# Design review: a minibinder against a peptidase M15A domain protein

The target is Peptidase M15A C-terminal domain-containing protein.

Target sequence: MISKHISEKEATKSVTALRLGIDNTPNGDSLSNMKLVAKKVFEPLREWVGGAIKINSFYRSIALNEAIGGSNRSQHCQGRALDIDDIYNYKTNAEMFHYIKNNLDFDQMIWEFGNEDNPDWVHVSYVSEEKNRNKILKAVRDDGKTKYIDITNA

Starting binder sequence: QPVIRLRDFLDLSDPVVRRRFRHLAMDSPFSDELLRALEGGGLVFPSSSQRYRDIREFIILAAREIYQ

Structure prediction before any mutation:
Amino acid sequence: MISKHISEKEATKSVTALRLGIDNTPNGDSLSNMKLVAKKVFEPLREWVGGAIKINSFYRSIALNEAIGGSNRSQHCQGRALDIDDIYNYKTNAEMFHYIKNNLDFDQMIWEFGNEDNPDWVHVSYVSEEKNRNKILKAVRDDGKTKYIDITNA
Amino acid sequence: QPVIRLRDFLDLSDPVVRRRFRHLAMDSPFSDELLRALEGGGLVFPSSSQRYRDIREFIILAAREIYQ
């Protein structure tokens, strides 16, 4: 188990990895990072939500990340970030985003697409009490490309 | 090569289906093609026969994940 509500199977599940036969097993350092972000962000959030939260993506091996064309600096590759989604309808993505912003420490959090009222999902990372930036971004599509807007102080 | 119509695999009128597929597409090697299709008319234009097979297989697996 990564944490009370996150199994290793959930944390490593990937349609792309399955299709391509890519090993998505975290190493010891990544596993320790995954347990840390789960303890510091996911589990406090889950307690407040009072019900299940969908994990869309958590750990990505370097091979998986390269296969999907992800950033070579992606925090998913270190086990430091996870993507969460409100499909179980206990709290909305927007409510979870605002709870994390106002109550928890994190390194980076992203309002991923959606509309003015709700993102399509929330991306959040954790590094350490000493290194967390509490940086907040909004992802939008601009001319067919993803653009990130810094909204930390908005 | 024939185009792929997303509507053959996914109910794109359902916002939950669109959202879940968008996430899977962003986490795939086909994000450019699939996201353009979601923003457009639901049509994917693979660049080769191999790209067609790879994208189609991905869409099938993604749909199974969404509808399980």

Every structure and outcome described here is a model's prediction, and none comes from an experiment.

## Round 1: positions 22 and 56

The binder takes two mutations, R to M at position 22 and R to L at position 56. In helix 1, R22 rests against target F113 and W121 and forms a salt bridge with D120, but lies near the positive R141. Binder R56, in helix 3, has no lasting target contact.

By prediction, this variant should bind far more tightly than the start, and it becomes the working design. M22 keeps the aromatic contacts, shedding both the salt bridge and the repulsion, and binder H23 gains a hydrogen bond to target S57. Relief of that repulsion could help, as could an effect of L56 on the binder's fold, but this round cannot separate them.

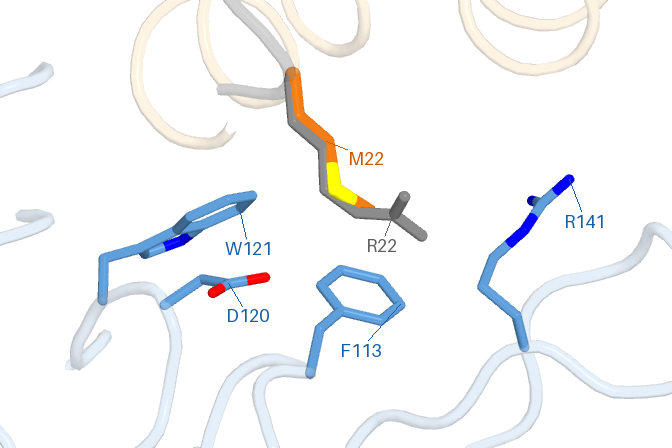
R to M at position 22, with the old side chain gray, the new one orange, and target F113, D120, W121 and R141 blue. In every panel, a dashed line is a polar contact in that particular model; some don't hold up in repeat predictions, and the text doesn't count them.

## Round 2: position 54

The mutation is D to H at position 54, in helix 3, where the aspartate forms a salt bridge with target R19.

The predicted outcome is a looser binder than the working design, so D54 stays. Histidine still reaches the arginine through a hydrogen bond, but a mostly neutral ring is probably a poorer partner for it than a carboxylate.

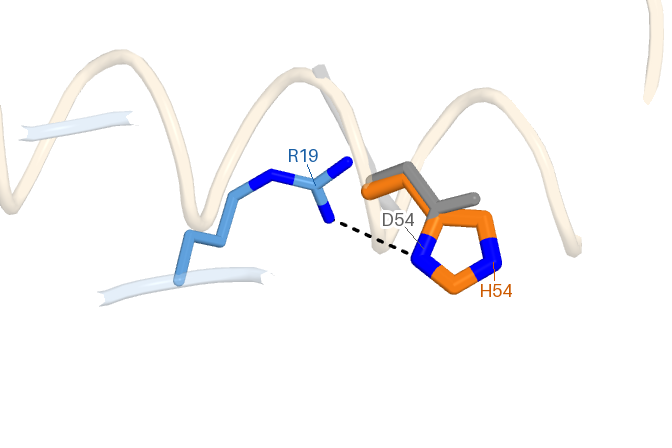
D to H at position 54, beside target R19.

## Round 3: position 27

Helix 1 takes D to E at position 27. The aspartate forms a salt bridge with target R60, alongside a backbone hydrogen bond to target T16.

Predicted affinity goes up, and E27 joins the working design. Both interactions persist, although the glutamate sits near the target's negative D83. The extra methylene may let the carboxylate meet R60 with better geometry.

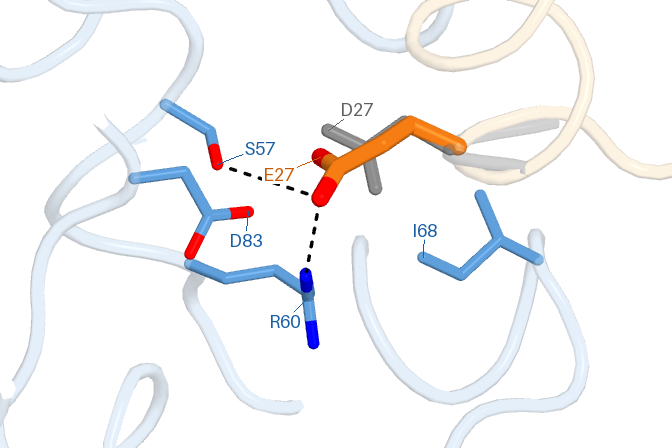
D to E at position 27, with target S57, R60, I68 and D83.

## Round 4: positions 27 and 62

This round combines E to S at position 27 with A to V at position 62. E27 pairs with target R60, while A62, in helix 3, only grazes target V15.

The model marks this as probably a far worse binder, and neither mutation is kept. S27 retains the backbone bond to target T16 but loses the salt bridge, and V62 remains marginal. Binder H23 also loses its bond to target S57. The missing charge is a plausible cause, though the valine may contribute.

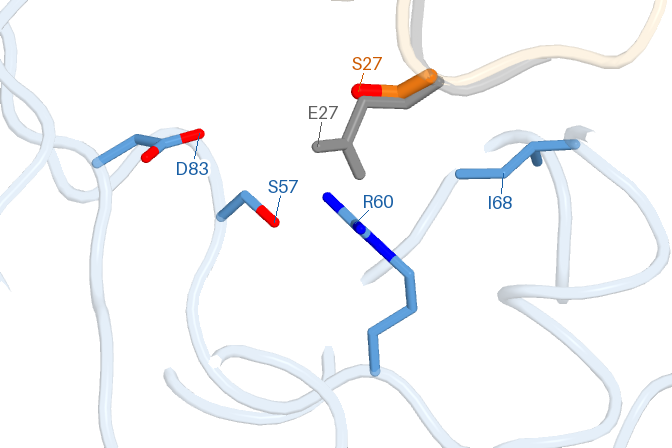
E to S at position 27, with target S57, R60, I68 and D83.

## Round 5: position 30

The loop after helix 1 takes F to Y at position 30, where the phenylalanine lies against target R19.

The modelled variant should bind about as well as the working design, which keeps F30. Tyrosine preserves the packing and adds a hydrogen bond to the same arginine. The ring seems to do the useful work, with the hydroxyl perhaps just exchanging one bond to water for one to protein.

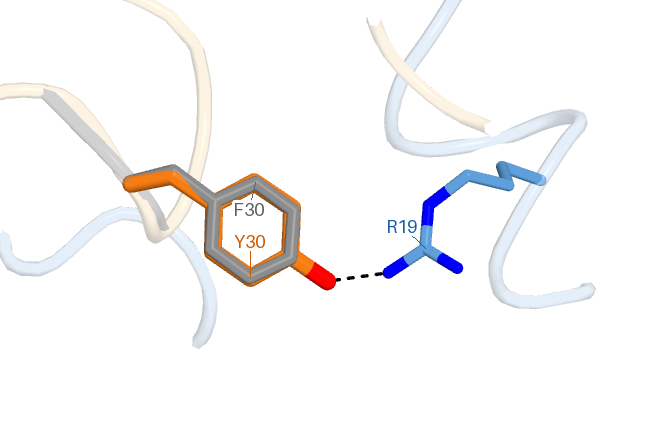
F to Y at position 30, beside target R19.

## Round 6: position 29

The same loop takes P to V at position 29. The proline makes only glancing contact with target T16, R19, A67 and I68.

The computed result is looser binding, and P29 is retained. Valine brushes the same residues except T16, so the contacts explain little. Proline restricts the backbone and may hold the loop in a useful shape.

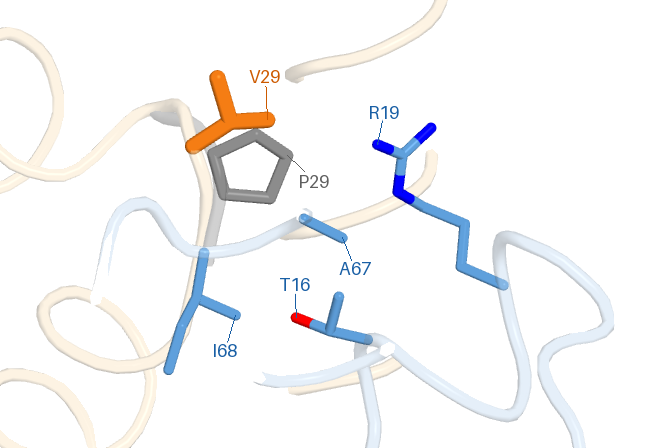
P to V at position 29, with target T16, R19, A67 and I68.

## Round 7: positions 54 and 62

Helix 3 takes D to F at position 54 and A to K at position 62. D54 pairs with target R19, and A62 sits at the edge of contact with target V15.

Predicted affinity drops steeply, and both mutations are discarded. The model cannot place this variant reliably, so its contacts are unknown. Removing an acid and adding a base may be unfavorable near target R19 and K13, but neither mutation can be blamed alone.

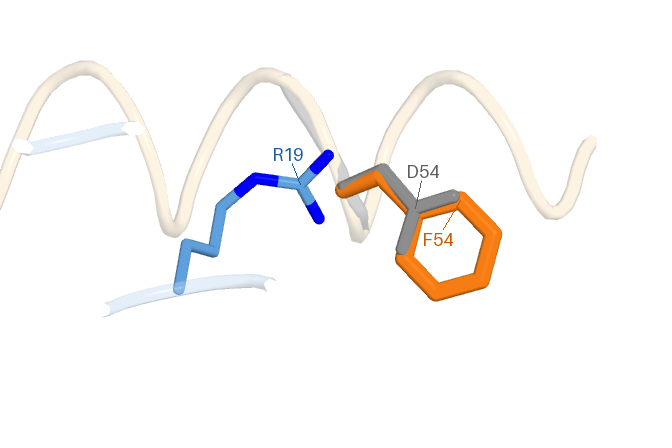
D to F at position 54 near target R19, with the variant laid onto the working design's pose.

## Round 8: position 2

The mutation is P to L at position 2, in the binder's first strand, where the proline has no persistent contact with the target.

On the prediction, this is probably a better binder, and L2 is carried forward. Leucine makes no persistent contact either, so the interface does not explain the gain. Replacing proline might give a more regular strand.

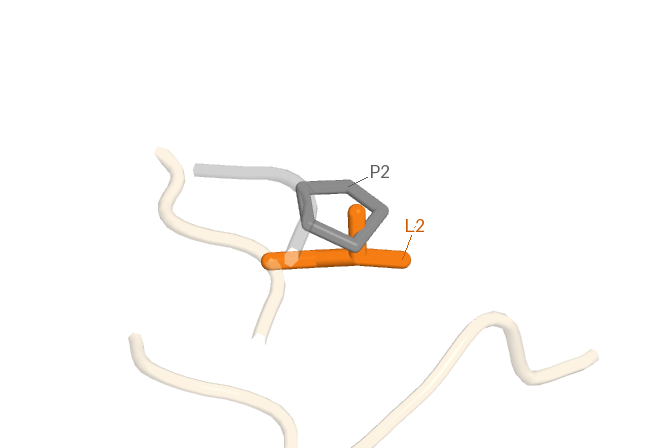
P to L at position 2, with no target residue near enough to draw.

## Round 9: position 20

Helix 1 takes R to Q at position 20. The arginine leans on target I87 and lies close to the similarly charged K54.

According to the model, the variant should bind less tightly than the working design, so R20 stays. Glutamine keeps the I87 contact and adds hydrogen bonds to target N56 and D85, yet binder M22 and L35 both lose touch with target R141. A small shift across the interface may outweigh the local gains.

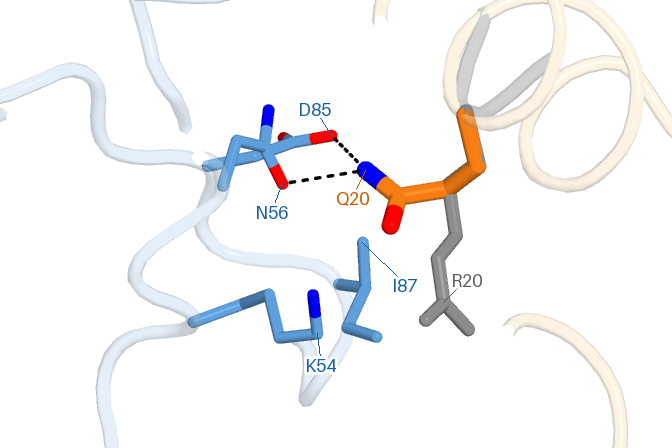
R to Q at position 20, with target K54, N56, D85 and I87.

## Round 10: positions 22 and 56

The mutations are M to R at position 22, restoring the starting residue, and L to V at position 56. M22 nestles against target F113, W121 and R141, while L56 has no regular target partner.

Predicted binding is on par with the working design, which keeps M22 and L56. R22 holds the aromatic contacts and regains both the salt bridge to target D120 and the repulsion from R141. V56 stays off the interface. This hints that replacing R56 with a hydrophobic residue matters in round 1, although no variant isolates that change.

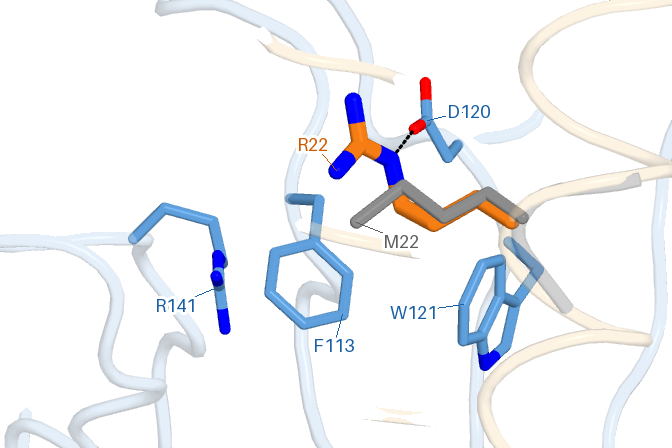
M to R at position 22, with target F113, D120, W121 and R141.

## Round 11: position 28

The loop after helix 1 takes S to I at position 28, where the serine lightly brushes target T16 and I68.

Computed affinity is sharply down, and S28 remains. No dependable bound arrangement emerges, leaving no contacts to interpret. A bulky, branched side chain may crowd this spot or distort the loop next to binder E27.

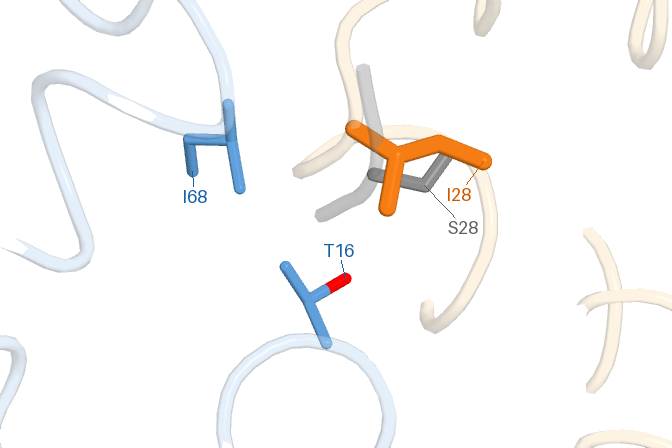
S to I at position 28 near target T16 and I68, with the variant overlaid on the working design's pose.

## Round 12: position 23

Helix 1 takes H to Y at position 23. The histidine fits against target N56, D83 and W121 and forms hydrogen bonds with S57 and D83.

The prediction points to a much worse binder, so H23 is kept. Tyrosine retains the packing and the bond to D83, but touches S57 without bonding to it. Nearby, binder R19, M22 and L24 lose packing with target D85, R141 and V15, respectively. The longer side chain probably nudges the helix out of place.

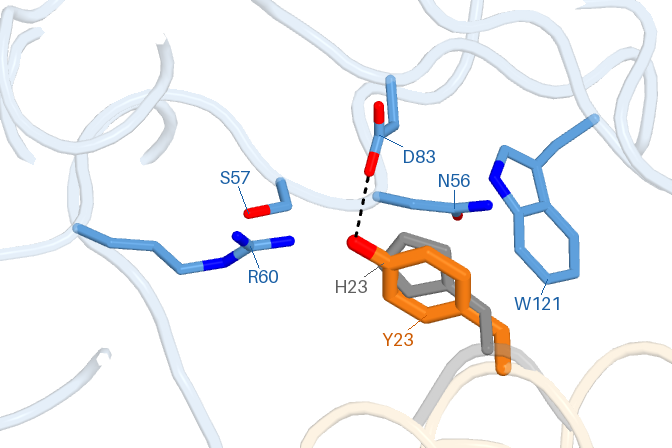
H to Y at position 23, with target N56, S57, R60, D83 and W121.

## Round 13: position 27

The mutation is E to G at position 27. In the working design, the glutamate pairs with target R60, hydrogen-bonds to S57 and has a backbone bond to T16.

The modelled variant should bind far less tightly, and E27 stays. Of those bonds, only the backbone one survives, and glycine may also loosen the helix. Together with the serine variant, this suggests that the acid reaching R60 is important.

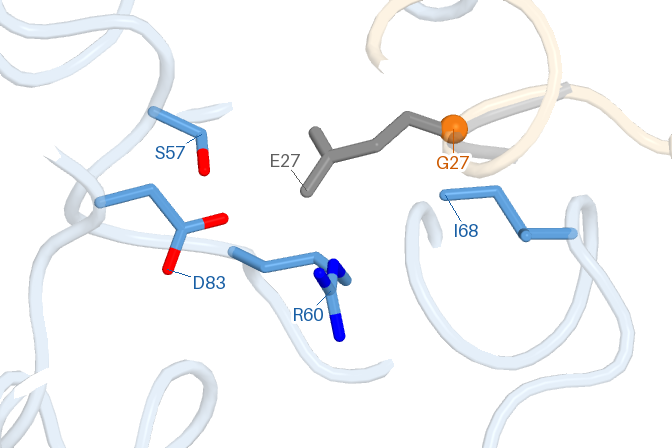
E to G at position 27, with target S57, R60, I68 and D83.

## Round 14: position 19

Helix 1 takes R to N at position 19. The binder's own R19 forms salt bridges with target D85 and D86 and a hydrogen bond to the backbone of D120.

The expected outcome is a far looser binder, so the arginine is retained. The model finds no trustworthy placement for the variant. Asparagine is short and neutral, and presumably cannot span this acidic patch or complement its charge.

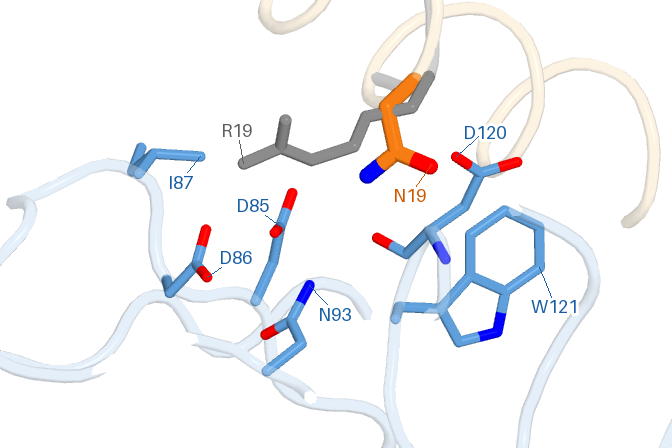
R to N at position 19, superposed on the working design's pose, with target D85, D86, I87, N93, D120 and W121.

## Round 15: position 20

The mutation is R to L at position 20, replacing the arginine that lies against target I87 and near K54.

Predicted affinity falls, and R20 stays. Leucine keeps the I87 contact and removes the repulsion, but binder M22 and L35 again part from target R141. Polar and hydrophobic replacements share this result, so arginine may help seat the helix, perhaps through longer-range attraction to the target's acids.

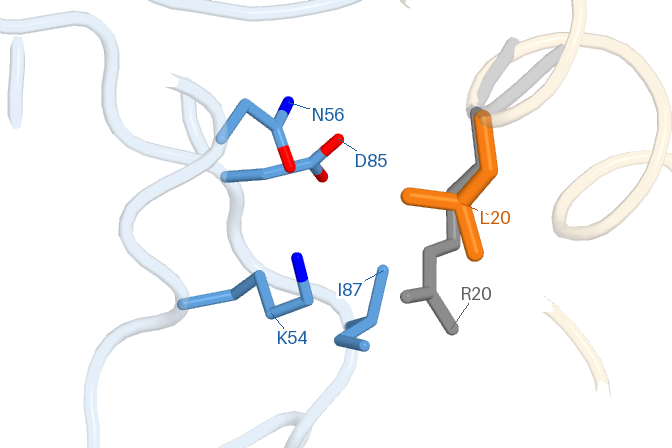
R to L at position 20, with target K54, N56, D85 and I87.

## Round 16: position 30

This round makes F to V at position 30, the loop residue whose ring rests on target R19.

The model rates this as probably a far worse binder, and F30 is kept. Valine has no sustained target contact, and binder L35 loses its packing with target R141. A short, branched side chain apparently cannot replace the broad face that a ring offers an arginine.

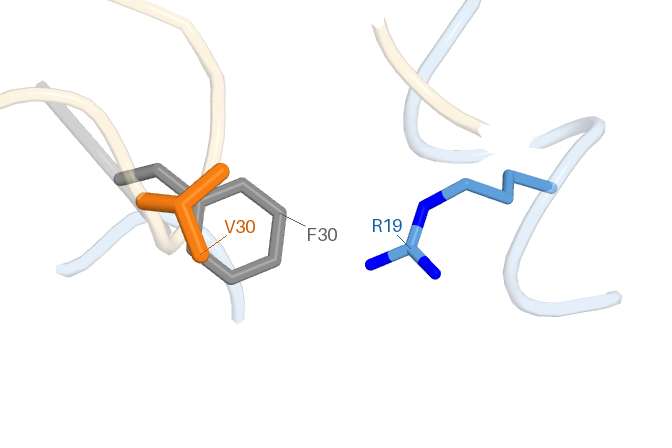
F to V at position 30, beside target R19.

## Round 17: position 39

Helix 2 takes E to L at position 39, where the glutamate forms a salt bridge with target R141.

By prediction, this variant should bind less tightly than the working design, so E39 remains. Leucine does not engage the target, and binder M22 and L35 lose R141 as well. The salt bridge may hold that flexible arginine where they can reach it.

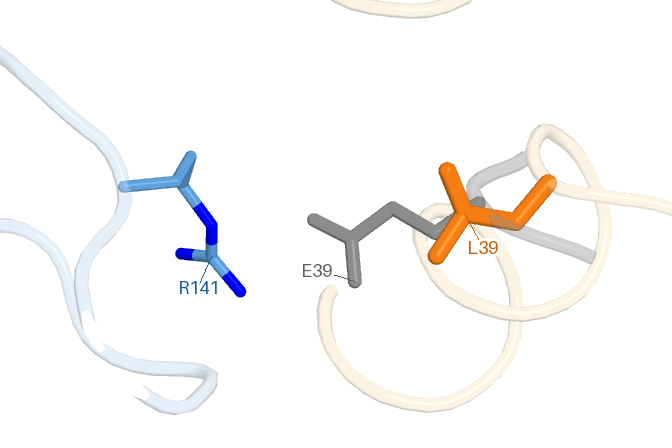
E to L at position 39, beside target R141.

## Round 18: position 68

The binder's C terminus takes Q to R at position 68. The glutamine only skims target K13.

Computed binding is level with the working design, which keeps Q68. The arginine puts a positive charge near K13 at no evident cost, possibly because a terminal residue can move freely toward solvent.

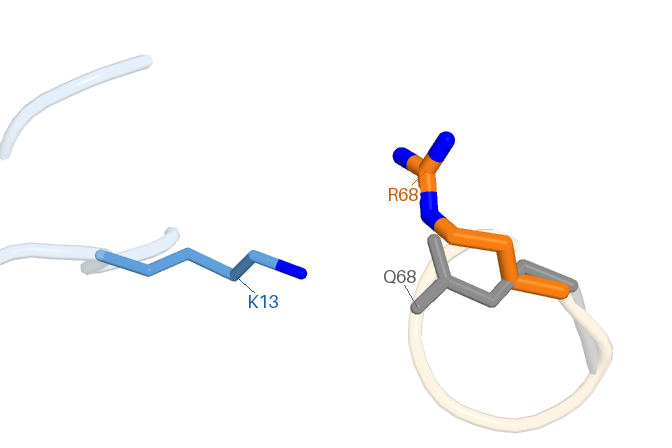
Q to R at position 68, beside target K13.

## Round 19: position 30

The mutation is F to T at position 30, exchanging the ring that covers target R19 for a small polar side chain.

Predicted affinity is down by a large margin, and F30 stays. The variant's placement is too uncertain to read contacts from. With tyrosine tolerated and both valine and threonine costly, this position appears to need an aromatic ring.

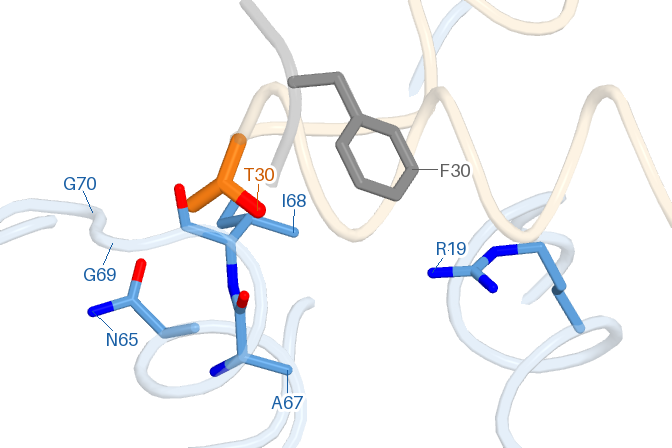
F to T at position 30, laid onto the working design's pose, with target R19, N65, A67, I68, G69 and G70.

## The final design and what the target favors

The best design is the one from round 8. It carries P to L at position 2, R to M at position 22, D to E at position 27 and R to L at position 56. It is predicted to bind far better than the start, with a confidently modelled interface.

Final binder sequence: QLVIRLRDFLDLSDPVVRRRFMHLAMESPFSDELLRALEGGGLVFPSSSQRYRDILEFIILAAREIYQ

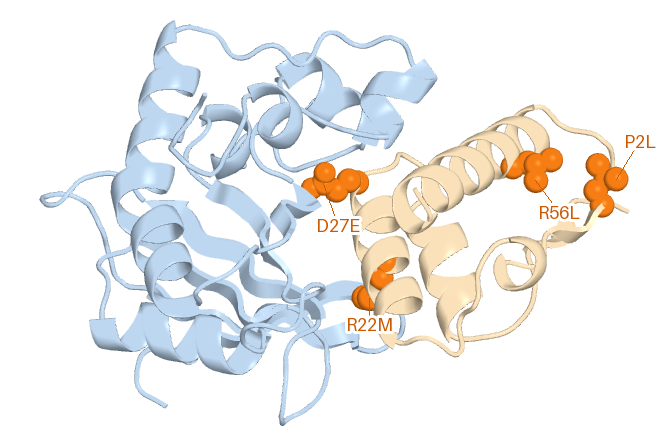
The final complex, with the target pale blue, the binder pale orange and the side chains that differ from the start as orange spheres.

The predictions favor a binder built around helix 1. They call for arginine at position 19 against target D85 and D86, histidine at 23 bonding to target S57 and D83, and glutamate at 27 reaching target R60. Arginine is preferred at 20 despite a nearby like charge. Binder M22 and M26 cover target F113 and W121, though arginine also appears workable at 22.

Beyond that helix, the target's arginines set the preferences. Target R19 is best served by an aromatic ring at binder position 30 and an acid at 54, and target R141 by an acid at 39. Away from the interface, leucine is favored at 2, and a hydrophobic residue may help at 56.

The predictions argue against removing these charge pairs, enlarging binder H23 or S28, replacing P29 with valine, or shrinking F30. An added hydrogen bond is not enough to justify a mutation, since those gained at positions 20 and 30 bring no predicted benefit.